Changing a nanobody against a phage tail terminator protein

Target, the phage tail terminator protein from Zoogloea sp.: MSAAALVARLADPSFRQVGGAAEFGALADSAPPAPCAFVLHLGDDSATKEPFTSGTQLVARMYGVILCVRNVRDAAGAAAAADLVAFRKLLFDRLVGWEPFDGAEPLHFARGRLLKFEAGVQWWQDDFLTSFYSSRPEAWT

Starting nanobody: QVQLVESGGGLVQAGGSLRLSCAASGSLGTITEMGWYRQAPGKQRELVAAINILGVINYADSVKGRFTLSRDNAKNTVYLQMNSLKPEDTAVYYCNVELMYQYWGQGTQVTVSS

The site lay mostly on the target's strands. The binder's CDR1 met target His41 and Leu42, and CDR2 covered a largely hydrophobic patch formed by Ile66, Leu115, Trp123 and the helical Phe24. CDR3 reached Ala60 and Met62 among the charged Asp44, Asp45, Arg111 and Arg113. Numbering is sequential along each chain, and all changes are in the binder. Every structure and outcome here was computed, not measured.

1. The mutant p.Gly29Ser + p.Leu54Val was predicted to bind about as well as the starting design, which was retained. Ser29 added hydrogen bonding to the target backbone at Leu42 and Gly43. The shorter Val54 still touched target Leu115, Lys116 and Trp123 but no longer reached Phe24, so gain and loss may have cancelled.

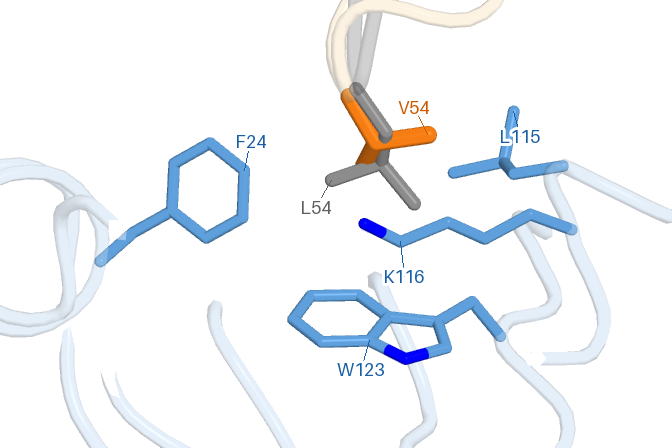
The p.Leu54Val change (old side chain gray, new orange) beside target Phe24, Leu115, Lys116 and Trp123 (blue). In every panel, a dashed line is a polar contact in that particular model; the description keeps to bonds found in a majority of the models.

2. With p.Val56Ile + p.Met100Phe, predicted binding was worse, and the pair was dropped. Ile56 lay against target Lys116 as valine had, while Phe100 kept methionine's contacts and added Leu129. However, binder Thr30, Ile53 and Tyr101 lost contacts with target His41, Phe24 and Asp45, respectively, suggesting that the added bulk shifted the loops.

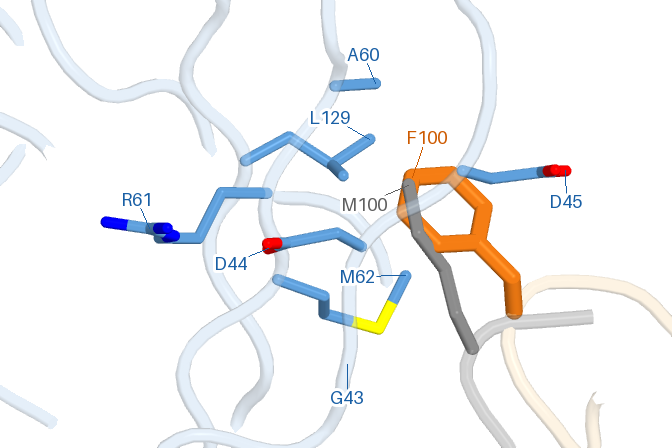
The p.Met100Phe change with target Asp45, Ala60, Met62 and Leu129.

3. The mutant p.Thr30Ser + p.Leu54Arg was predicted to bind far worse and was discarded. It could not be placed reliably on the target. Serine lacks the methyl group of Thr30, which had touched target Leu42. Arginine plausibly cost more, bringing positive charge to a hydrophobic patch bordered by target Lys116.

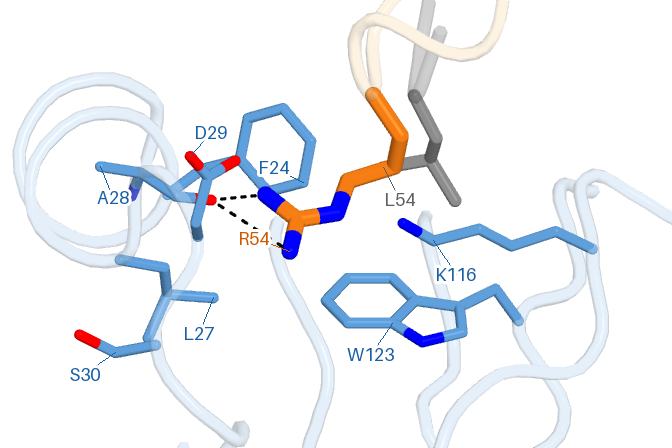
The p.Leu54Arg change with target Phe24, Lys116 and Trp123.

4. Predicted binding was essentially unchanged by p.Thr32Asn + p.Glu98Asp, so the starting design stood. Where threonine had only grazed the target, Asn32 rested on Leu42 and hydrogen-bonded to Gln125. The shorter Asp98 preserved the salt bridges to target Arg111 and Arg113 but lost the packing against Arg111, and binder Met100 lost its backbone hydrogen bond to that residue.

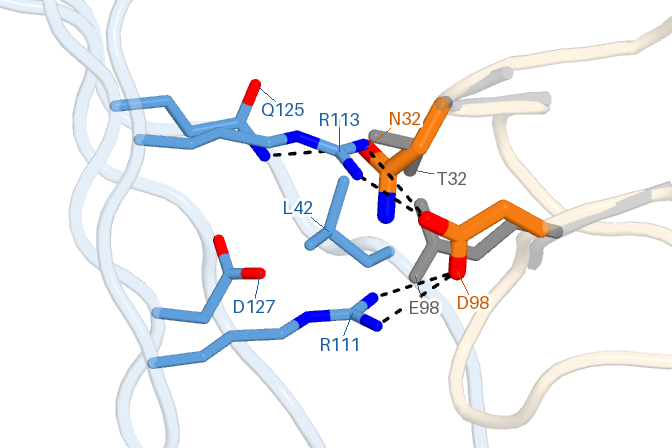
The p.Thr32Asn and p.Glu98Asp changes with target Leu42, Arg111, Arg113 and Gln125.

5. The mutant p.Leu54Ile + p.Tyr101Leu was predicted to bind much like the starting design and was not kept. Ile54 touched the same target residues as its isomer leucine, whereas Leu101 largely gave up tyrosine's contact with Asp45. Binder Met100 traded target Asp44 for Leu129, and Ile53 lost Phe24.

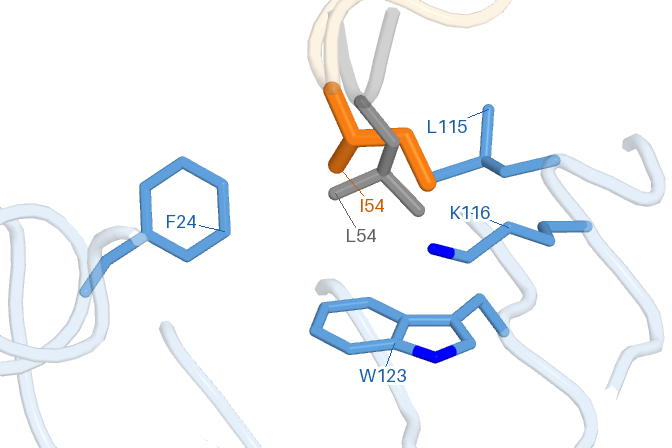
The p.Leu54Ile change with target Phe24, Leu115, Lys116 and Trp123.

6. For p.Thr32Ile + p.Asn52Tyr + p.Leu54Glu, predicted binding was far worse, and all were rejected. No dependable complex emerged. Tyrosine replaced the small amide that had hydrogen-bonded to the backbone of target Leu115, glutamate brought charge to the hydrophobic patch, and isoleucine removed a hydroxyl near Gln125. Any of these could have contributed.

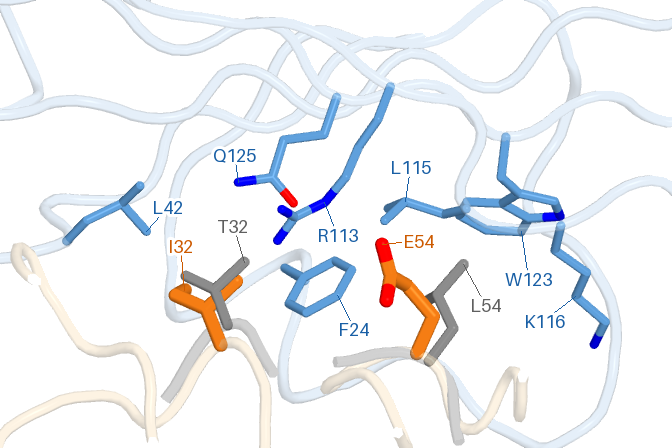
The p.Leu54Glu and p.Thr32Ile changes, laid onto the earlier design's pose, with target Phe24, Leu42, Leu115, Trp123 and Gln125.

7. The mutant p.Thr30Tyr + p.Leu54Ile was predicted to bind better and became the best design so far. Threonine had touched target Leu42; the larger Tyr30 reached Ala21, Phe24 and Leu40, with its backbone hydrogen-bonded to that of His41. Ile54 kept leucine's partners, binder Ile53 moved from target Phe24 to Leu40, and Thr32 bonded to Gln125. Burial of the new ring was a plausible source of the gain, though it was not tested alone.

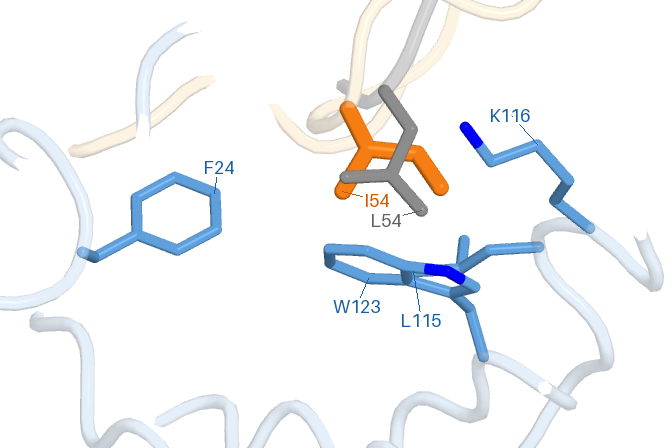
The p.Leu54Ile change among target Phe24, Leu115, Lys116 and Trp123.

8. With p.Gly29Ser + p.Tyr30Met, the nanobody was predicted to bind far worse than mutant 7, which was retained. Ser29 bonded to the backbone of target Leu42. Met30 touched Leu40 and Leu42 but lost the ring's reach to Ala21 and Phe24, and binder Thr32 lost its bond to Gln125. Since Ser29 had been tolerated in mutant 1, removing the ring seemed the likelier cause.

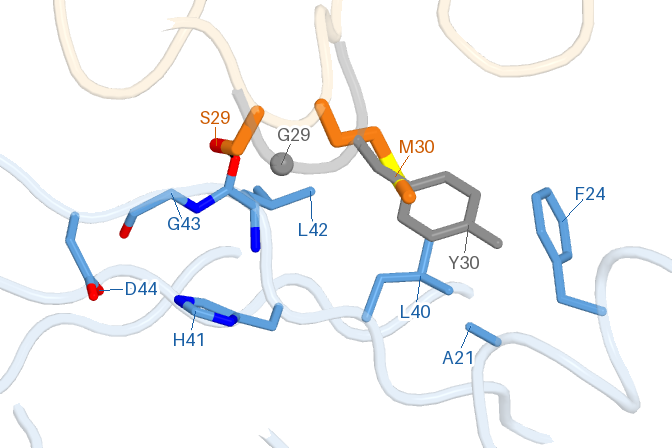
The p.Tyr30Met and p.Gly29Ser changes with target Ala21, Phe24, Leu40, His41 and Leu42.

9. The mutant p.Leu28Asn + p.Tyr101Arg was predicted to bind better and replaced mutant 7 as the best design so far. Leu28 had made no lasting contact, but Asn28 hydrogen-bonded to target His41 through its own backbone and to the backbone of Asp44. Arg101 formed a salt bridge with target Asp45, which tyrosine had merely leaned on. Both supplied polar partners to a polar stretch, and their contributions could not be separated.

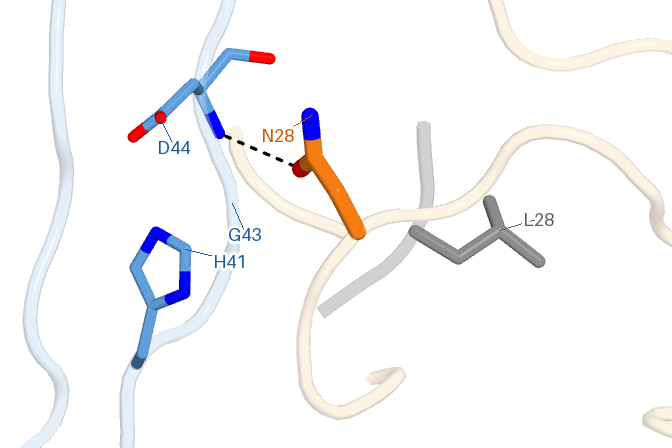
The p.Leu28Asn change with target His41, Gly43 and Asp44.

10. Adding p.Thr32Asn + p.Met100Phe made predicted binding worse, leaving mutant 9 in place. Asn32 again gained target Leu42 and Gln125. Phe100 added Arg61 to methionine's contacts but lost the backbone hydrogen bond to Arg111, while binder Asn28 lost its packing on Asp44. The ring may have been poorly seated here.

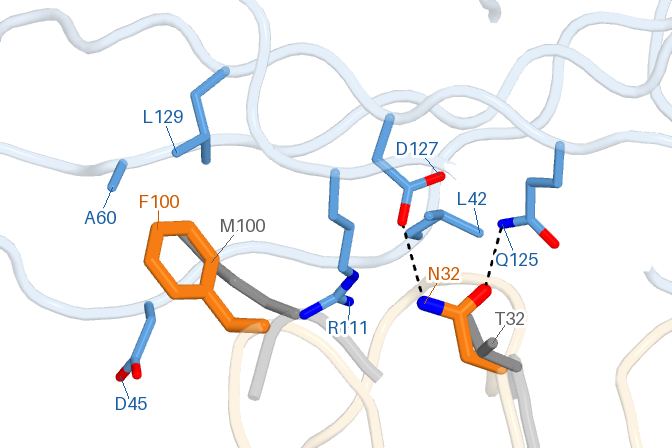
The p.Met100Phe and p.Thr32Asn changes with target Leu42, Asp45, Ala60, Arg111, Gln125 and Leu129.

11. The mutant p.Ile54Leu + p.Met100Phe was predicted to bind worse than mutant 9 and was set aside. Leu54 retained isoleucine's partners, and Phe100 spread onto target Gly43, Asp44 and Arg61 while keeping the Arg111 bond. Binder Ile53 lost target Leu40, and Tyr103 lost a hydrogen bond to Asp45, but the contacts did not clearly explain the decline.

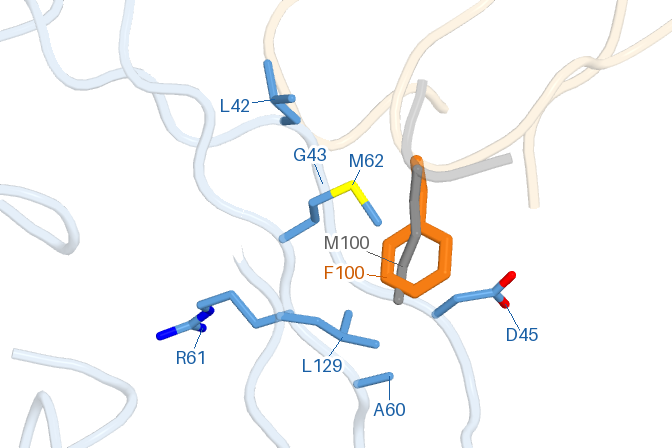
The p.Met100Phe change with target Leu42, Gly43, Asp45, Ala60, Met62 and Leu129.

12. Far worse binding was predicted for p.Asn52Tyr + p.Leu99Phe, and neither was kept. The complex had no trustworthy arrangement. Asn52 had bonded to the backbone of target Leu115, and the backbone of Leu99 to Arg111; rings might have crowded either close approach. Tyr52 had also appeared in mutant 6, making it suspect.

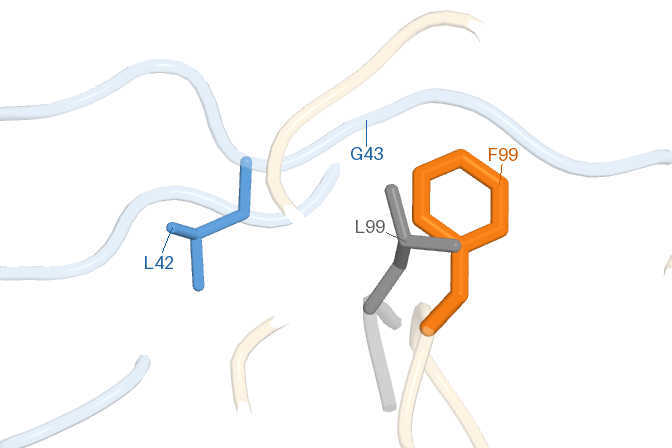
The p.Leu99Phe change with target Leu42 and Gly43.

13. The mutant p.Val56Asp + p.Met100Tyr was predicted to bind far worse, so mutant 9 remained the best design so far. Asp56 touched target Lys116, as valine had, without forming a salt bridge. Tyr100 lost methionine's contacts with Ala60 and Leu129, perhaps because its hydroxyl suited that nonpolar surface poorly. Binder Glu33 gained a salt bridge to target Arg113, but Asn28 lost its bond to His41.

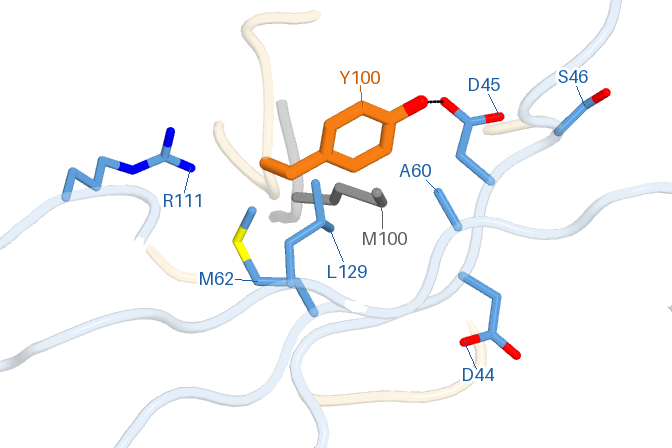
The p.Met100Tyr change with target Asp45, Ala60, Met62 and Leu129.

14. With p.Ile31Phe + p.Thr32Asn + p.Met100Phe, predicted binding was better than for mutant 9, and all three were carried forward. Asn32 hydrogen-bonded to target Gln125 and Asp127. Phe100 added Gly43, Asp44 and Arg61 while keeping the Arg111 bond, and binder Asn28 shifted from target Asp44 toward His41. Only Phe31 distinguished this design from mutant 10, so it made the difference in this combination. Like isoleucine, it made no consistent target contact, and it may have acted by shaping the loops.

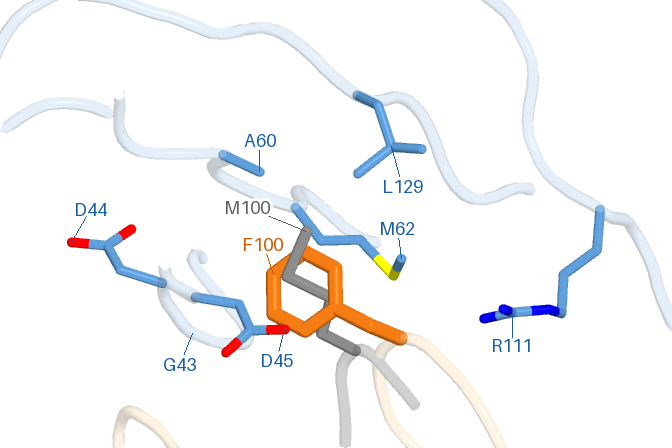
The p.Met100Phe change with target Gly43, Asp44, Asp45, Ala60, Met62, Arg111 and Leu129.

15. The reversions p.Ile54Leu + p.Phe100Met were predicted to bind worse than mutant 14 and were dropped. Leu54 had the same partners as isoleucine, while Met100 lost target Gly43 and Leu129, although binder Leu99 picked up Gly43. The ring may have fitted better in this background, but Leu54 had also accompanied the decline in mutant 11.

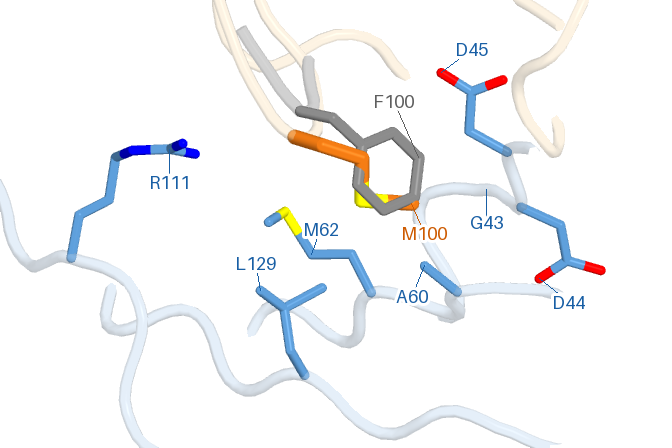
The p.Phe100Met change with target Gly43, Asp45, Ala60, Met62 and Leu129.

Mutant 14 was the best design overall, with a confidently modelled interface and far better predicted binding than the start.

Final nanobody: QVQLVESGGGLVQAGGSLRLSCAASGSNGYFNEMGWYRQAPGKQRELVAAINIIGVINYADSVKGRFTLSRDNAKNTVYLQMNSLKPEDTAVYYCNVELFRQYWGQGTQVTVSS

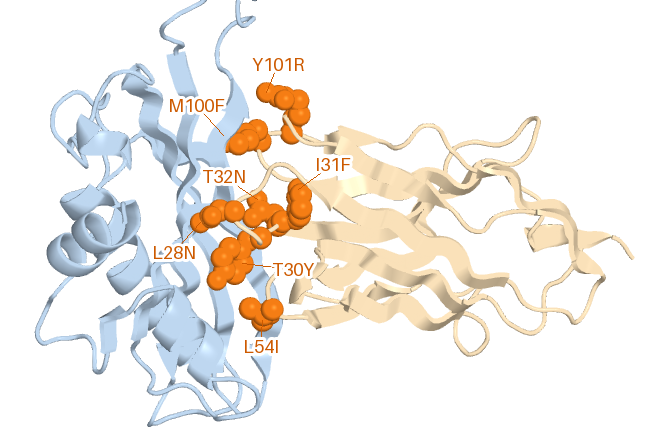
The whole final complex, with the target pale blue, the binder pale orange and side chains that differ from the start as orange spheres.

The predictions favored hydrophobic cover around target Phe24, from an aromatic ring at binder position 30 and an aliphatic side chain at 54, which was isoleucine in the best design. They favored polar partners elsewhere: binder Asn28 for target His41, Asn32 for Gln125 and Asp127, Asn52 for the Leu115 backbone, an acid at 98 for Arg111 and Arg113, and Arg101 for Asp45. Position 100 suited a nonpolar side chain over target Ala60, Met62 and Leu129, with its backbone bonded to Arg111; phenylalanine there was favored only alongside Phe31 and Asn32. The substitutions to avoid, each seen only in combination, were charge at binder position 54, tyrosine at 52 or 100, and methionine in place of Tyr30.